# Shaping a minibinder against a Streptomyces monooxygenase family protein

The starting design is a 66-residue minibinder that lays two helices against its target, an antibiotic biosynthesis monooxygenase family protein from an unclassified Streptomyces.

Target sequence: MIELADVDETSPYPKQLLEETGPVVLVNTIVAPDGKVAEVLAAWTQDSVYFKRQPGFISAQMHKGVGSSRALMNIAVWESAGHLHAALTSPEFAGAAERYPDGTVAHPHLYERLAVQGVCVG

Starting design: SKTPAKKRRLRRARRRYKRAGERFRAALAAYEASGGTDPALEAKAQRERRRLVRAFDNYFWNLFVN

Co-folded model of the target and the binder:
């Protein structure tokens, strides 16, 4: 089954999901066990079909690590952390963690778009 | 890299989360079958939903390696 590790221990992902927010960007790096990238992608694909139907889903884009990397990275946009939390807690999503091969570790974190004058619009 | 004690806590939390999901799904289905207007069935579905959220949050914390 999948295991999780925090990107920032001072703002753990489970606590971020409970914040009142506007639109959030989920960045989730998923490191597959050796030889298991295709299986991890298949599990994520099944999850993505479910998430695309949920209230507050905006978009998702999966990325493959360059070369022989075992990493996949999803960038998803949600209307709020609360919408994502509701989608994760639904009984229709129960058992998702078990579809991932043992030794899979994900590093999810929530972000808000940031406007920086002259650099990016937010 | 989980200890045996952590693995047992994860299995219990996962089981409780799955059972809470089944109870909520059944309560929601009963409410919808009544035409979506029965206040007692609505209250039960809302109570089971709150139990599901707590069971998920506990299970979700147990997925972390640190």
């Amino acid at each position: 089954m999948i295991e999780l590790a925090d990107v920032d221990e001072t703002s753990p992902y489970p606590k971020q999901l409970l914040e009142e927010t506007g639109p959030v960007v989920l960045v989730n790096t998923i490191v597959a066990p050796d030889g298991k990238v295709a299986e991890v992608l298949a599990a994520w694909t099944q999850d993505s079909v479910y998430f695309k139907r949920q209230p507050g889903f905006i978009s998702a884009q999966m990325h493959k690590g360059v070369g022989s990397s075992r990493a996949l990275m999803n960038i998803a946009v949600w209307e709020s952390a609360g919408h994502l939390h509701a989608a994760l807690t639904s009984p229709e999503f129960a058992g998702a963690a078990e579809r991932y091969p043992d030794g899979t570790v994900a590093h999810p974190h929530l972000y808000e778009r940031l406007a920086v004058q002259g650099v990016c619009v937010g | 890299s989980k200890t045996p004690a952590k693995k047992r806590r994860l299995r219990r939390a996962r089981r409780r989360y799955k059972r809470a999901g089944e109870r909520f799904r059944a309560a929601l289905a009963a409410y919808e079958a009544s035409g979506g207007t029965d206040p007692a069935l609505e209250a039960k579905a809302q109570r089971e939903r709150r139990r599901l959220v707590r069971a998920f949050d506990n299970y979700f914390w147990n997925l972390f390696v640190n």

The binder's first helix runs past the target's Pro91, Ala94 and Glu98. Its second helix and tail reach from the target's His85 and Thr89 to Pro14 and the N-terminal strand. All structures and outcomes here are computed predictions, and none comes from an experiment.

Each trial mutates the parent sequence, meaning the best binder so far.

## 1. Leu63→Ile

Leu63 rests against the target's Met1 and Leu4, sharing a backbone hydrogen bond with the latter. Does Leu63→Ile send predicted binding up, down or nowhere?

Down. The variant has no reliable placement, perhaps because isoleucine, branched close to the backbone, suits this helix end poorly.

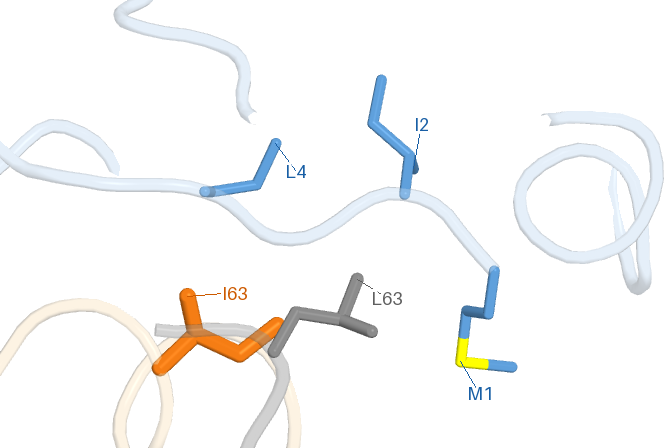
Leu63→Ile near the target's Met1 and Leu4, with the old side chain gray, the new one orange and target residues blue. Only one of the repeated predictions is pictured each time, with dashes for its possible hydrogen bonds; only those that persist from model to model count as bonds in the text.

## 2. Leu52→Val

Leu52 leans on the target's Pro91. Does Leu52→Val sacrifice modelled binding strength?

Yes, predicted strength is lost. The new contacts are uncertain, but the shorter valine may not reach the proline ring.

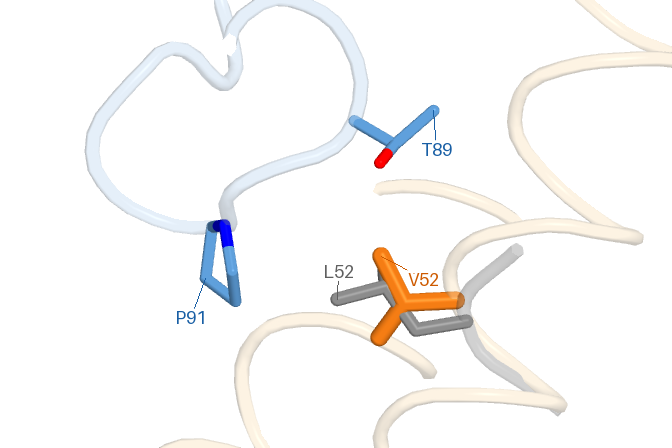
Leu52→Val beside the target's Thr89 and Pro91.

## 3. Lys2→Leu

Lys2 forms a salt bridge with the target's Glu3. Does computed binding rise after Lys2→Leu?

No, it falls. No dependable pose emerges, and the missing charge pair is a plausible cause.

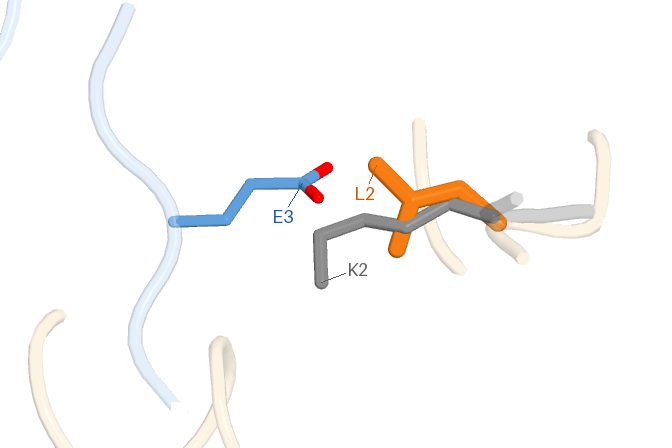
Lys2→Leu by the target's Glu3, overlaid on the parent's pose.

## 4. Arg25→Val, Leu63→Trp, Phe64→Leu

Arg25 hydrogen-bonds to the backbone of the target's Pro91, Leu63 meets its Met1 and Leu4, and Phe64 spans its Leu4 to Asp6, Tyr13 and Pro14. Would these mutations likely compromise the binder's hold?

Yes, the predicted hold loosens. The pose is unresolved, and the effects of a lost hydrogen bond, added bulk and a missing ring cannot be separated.

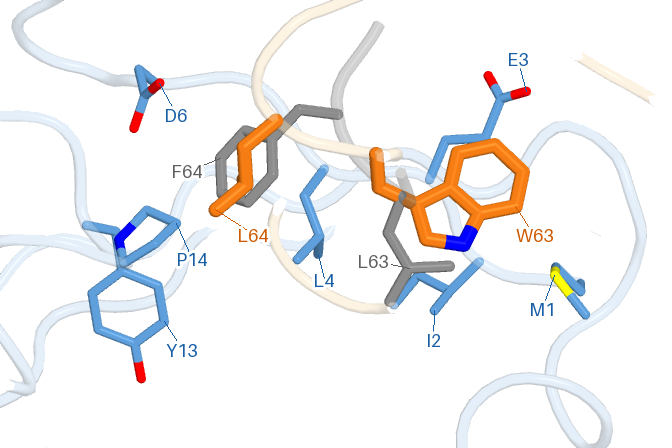
Leu63→Trp and Phe64→Leu near the target's Met1, Leu4 and Pro14, overlaid on the parent's pose.

## 5. Asp57→Ser, Leu63→Trp, Phe64→Ile

Asp57 hydrogen-bonds to the target's His85, while Leu63 and Phe64 cover its Leu4. Is a colleague justified in expecting this variant to bind more poorly than the parent sequence?

Yes, the prediction agrees. The variant cannot be placed reliably; serine may fall short of the histidine, or the other replacements may fit the strand badly.

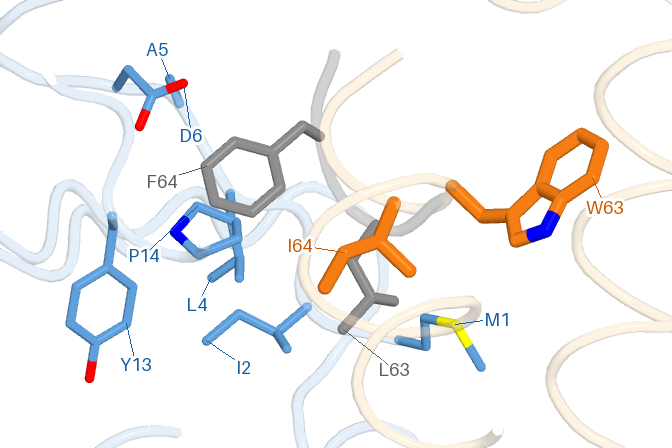
Phe64→Ile and Leu63→Trp around the target's Leu4 and Tyr13, overlaid on the parent's pose.

## 6. Gly21→Arg

Gly21 only grazes the target's Pro91. Is Gly21→Arg expected to enhance or reduce affinity?

It is expected to reduce it. There is no trustworthy pose, though a long, charged side chain may be hard to accommodate so near the target.

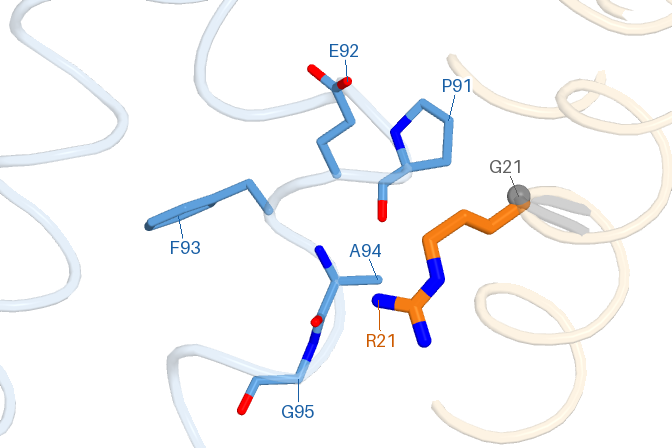
Gly21→Arg near the target's Pro91 and Ala94, overlaid on the parent's pose.

## 7. Arg14→Gly, Phe56→Leu, Phe60→Met, Asn66→Thr

Arg14 touches the target's Met1 and pairs with its Glu98, and Phe56 covers its Leu88 and Thr89. Phe60 meets the target's Leu4, Tyr13, Pro14 and Leu17, while Asn66 brushes its Asp6. With these mutations, is predicted binding up, down or flat?

Down. The new interface is unclear. Glycine removes a salt bridge and may loosen the helix, but no single mutation can be blamed.

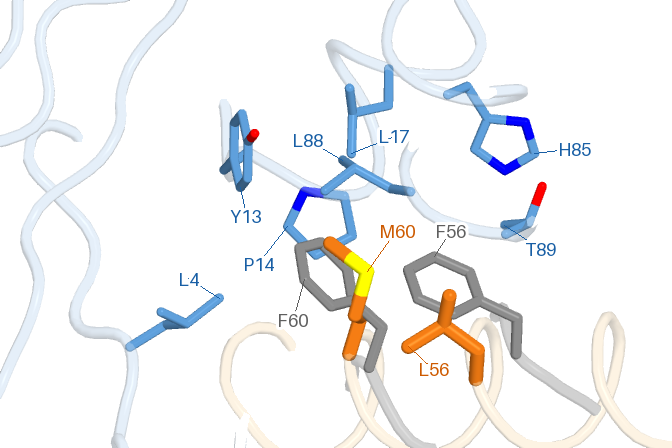
Phe60→Met and Phe56→Leu among the target's Pro14, Leu17, Leu88 and Thr89.

## 8. Arg25→Pro

Arg25 donates a hydrogen bond to the target's backbone at Pro91. Does Arg25→Pro sacrifice binding strength?

Yes, modelled strength drops, and the binder's position becomes uncertain. Proline cannot donate that bond and probably distorts the helix.

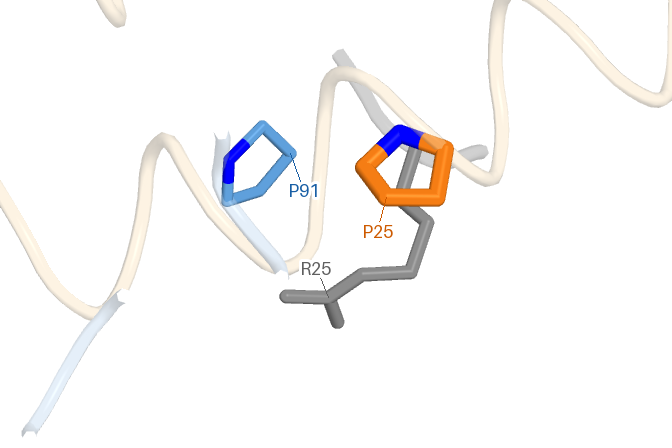
Arg25→Pro by the target's Pro91, overlaid on the parent's pose.

## 9. Phe56→Arg

Phe56 lies across the target's Leu88 and Thr89. Does predicted binding rise after Phe56→Arg?

No, it falls, with no convincing bound arrangement. A charged group probably suits this largely nonpolar contact less well than a ring.

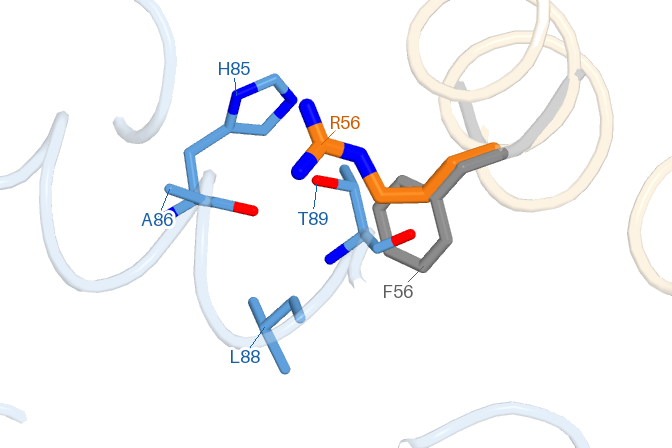
Phe56→Arg near the target's His85, Leu88 and Thr89, overlaid on the parent's pose.

## 10. Arg25→Gln, Leu63→Met, Phe64→Asn

Arg25 reaches the target's Pro91, and Leu63 and Phe64 flank its Leu4. Would these replacements likely compromise the hold?

Yes, it is predicted to weaken. The contacts cannot be read, but trading a broad ring for polar asparagine is one possible contributor.

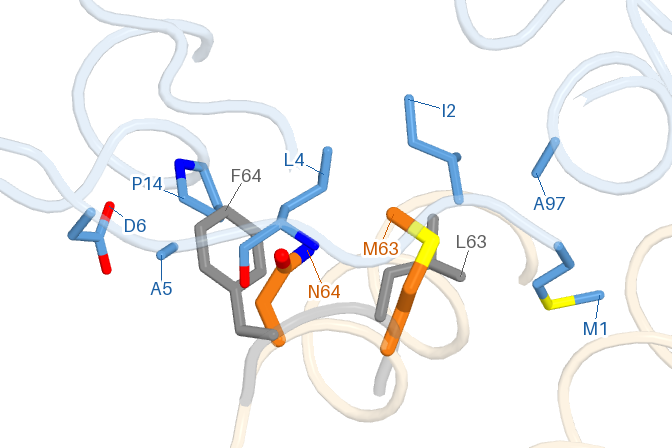
Phe64→Asn and Leu63→Met near the target's Met1, Leu4 and Pro14, overlaid on the parent's pose.

## 11. Arg25→Thr, Phe56→Tyr, Leu63→Arg

The original residues meet the target at Pro91, at Leu88 and Thr89, and at Met1 and Leu4, respectively. A colleague expects poorer binding from this variant; does the prediction agree?

Yes, it does, and it offers no firm pose. Polar groups enter two nonpolar contacts, which may matter, as may the shorter side chain at binder position 25.

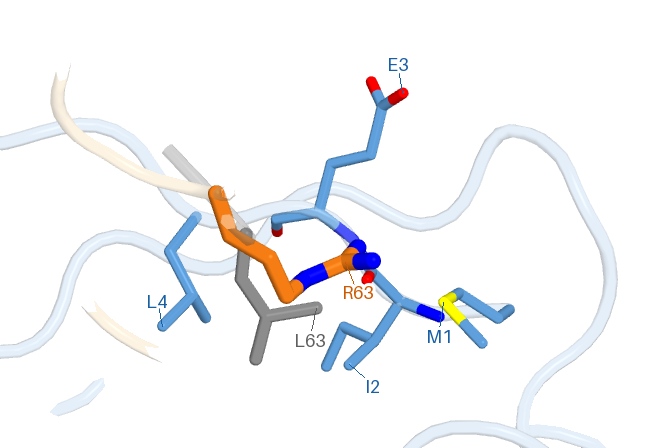
Leu63→Arg beside the target's Met1 and Leu4, overlaid on the parent's pose.

## 12. Phe60→Leu

The parent sequence is still the starting design, whose Phe60 sits among the target's Leu4, Tyr13, Pro14 and Leu17. Is Phe60→Leu expected to enhance or reduce affinity?

It is expected to enhance it greatly, and the variant becomes the parent sequence. Leu60 keeps only the target's Pro14, but the binder's Leu52 and Phe56 gain contact with the target's Thr89 and His85, respectively. The smaller side chain may let the whole helix settle more comfortably.

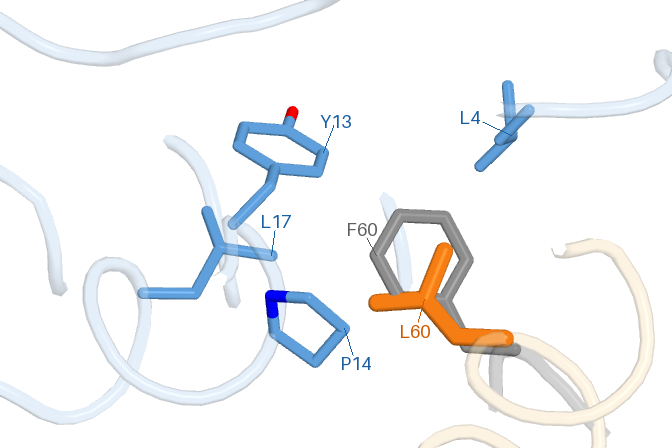
Phe60→Leu among the target's Leu4, Tyr13, Pro14 and Leu17.

## 13. Gly21→Asp, Val53→Ala, Leu63→Val

In this parent, Gly21 skims the target's Pro91, Val53 touches its Thr89, and Leu63 contacts its Met1, Leu4 and Ala97. Do these mutations leave computed binding up, down or flat?

Far down, so they are dropped. No clear pose remains. Two trimmed nonpolar side chains and a new charge near the target's proline could each contribute.

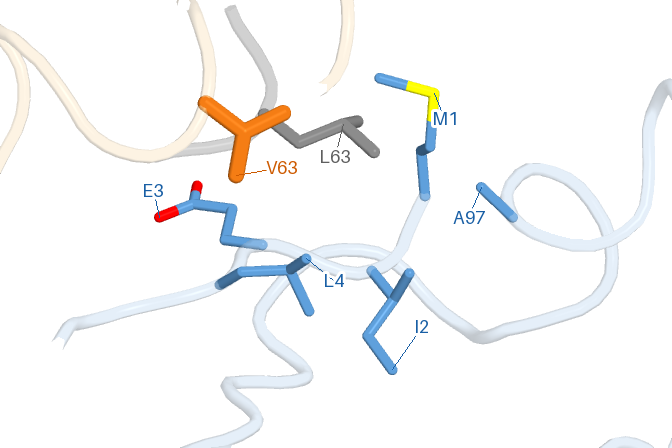
Leu63→Val beside the target's Met1, Leu4 and Ala97.

## 14. Arg25→Lys, Ala45→Val, Arg49→His

Arg25 now only brushes the target's Pro91 and Glu92, while the binder's Ala45 and Arg49 make no lasting contact. Do these mutations sacrifice binding strength?

No, predicted strength improves, and all three carry forward. Lys25 rests on the target's Pro91, while Val45 and His49 still lack steady partners on the target. Lysine's flexible carbon chain may suit the ring, though indirect effects of the other mutations remain possible.

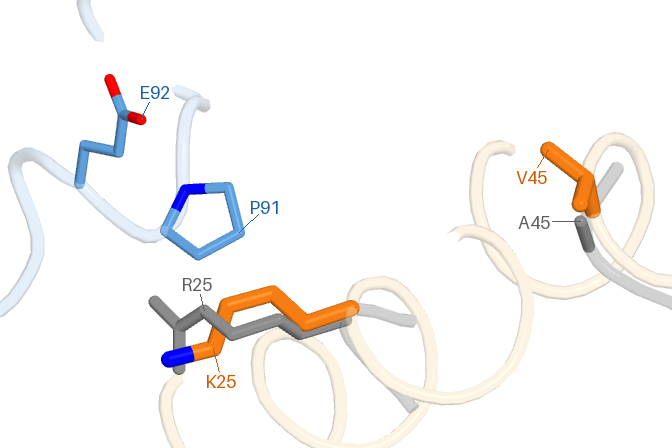
Arg25→Lys and Ala45→Val, with the target's Pro91 and Glu92.

## 15. Arg14→Leu, Gly21→Val, Gly36→Arg, Tyr59→Phe

Arg14 touches the target's Met1 and forms a salt bridge with its Glu98. Gly21 grazes the target's Pro91, Tyr59 skims its Met1 and Ala97, and the binder's loop residue Gly36 has no steady contact. Does modelled binding rise after these mutations?

Yes, it rises, and all four join the parent sequence. Val21 lies against the target's Pro91 and Ala94, Phe59 against its Met1 and Ala97, and Leu14 against its Glu98, without the salt bridge. Arg36 finds no regular partner.

Elsewhere, the binder's Tyr17 loses its hydrogen bonds to the target's backbone at Thr89 and Ser90, and Val53 takes over from Leu52 at that threonine. Closer nonpolar packing may outweigh the polar losses, but the credit belongs to the set.

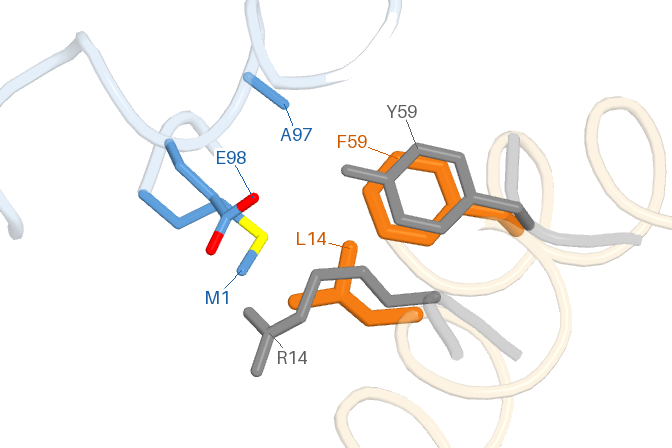
Arg14→Leu and Tyr59→Phe near the target's Met1, Ala97 and Glu98.

## 16. Phe24→Trp, Val53→Tyr, Asp57→Ser

Phe24 leans on the target's Pro91, Val53 meets its Thr89, and Asp57 hydrogen-bonds to its His85. Would these mutations likely compromise the hold?

Yes, the predicted hold weakens sharply, and the parent sequence stays. The placement is unreliable, so crowding by larger rings and loss of the histidine bond are only candidate explanations.

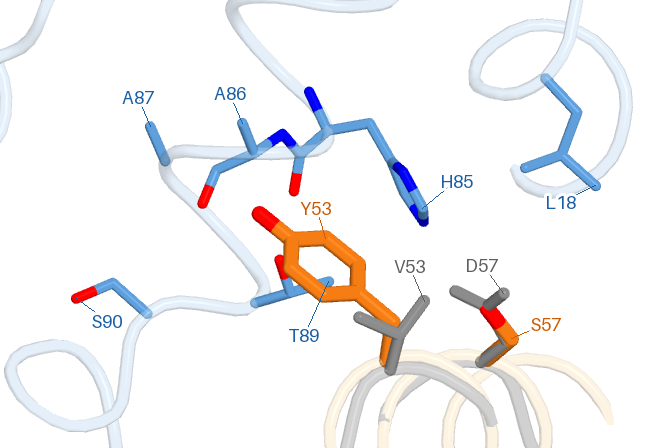
Val53→Tyr and Asp57→Ser near the target's His85 and Thr89, overlaid on the parent's pose.

## What does this target want from a binder?

The best design comes from trial 15 and carries Arg14→Leu, Gly21→Val, Arg25→Lys, Gly36→Arg, Ala45→Val, Arg49→His, Tyr59→Phe and Phe60→Leu. It is predicted to bind far better than the start, through a confidently modelled interface.

Final design: SKTPAKKRRLRRALRRYKRAVERFKAALAAYEASGRTDPALEAKVQREHRRLVRAFDNFLWNLFVN

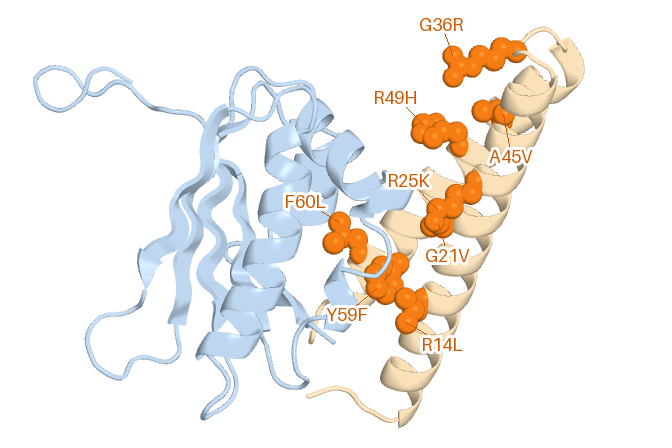
The final complex, with the target pale blue, the binder pale orange and side chains that differ from the start as orange spheres.

The predictions favor nonpolar side chains of well-matched size. The clearest case is binder position 60, where leucine alone outperforms phenylalanine, joining Trp61 and Phe64 around the target's Pro14. The binder's Val21, Phe24 and Lys25 surround the target's Pro91, Val53 and Phe56 cover its Thr89, and Phe59 meets its Met1 and Ala97, although the gains involving positions 21, 25 and 59 are seen only in combinations.

The favored design also keeps backbone hydrogen bonds from Leu63 and Val65 to the target's Leu4. Its polar partners remain too: Lys2 by the target's Glu3, Lys18 by its Glu98 and Asp57 by its His85.

On the binder, single mutations argue against isoleucine at 63, valine at 52, leucine at 2, proline at 25 and arginine at 21 or 56. Replacing Phe64 or Asp57 is disfavored less certainly, since those changes always come with others.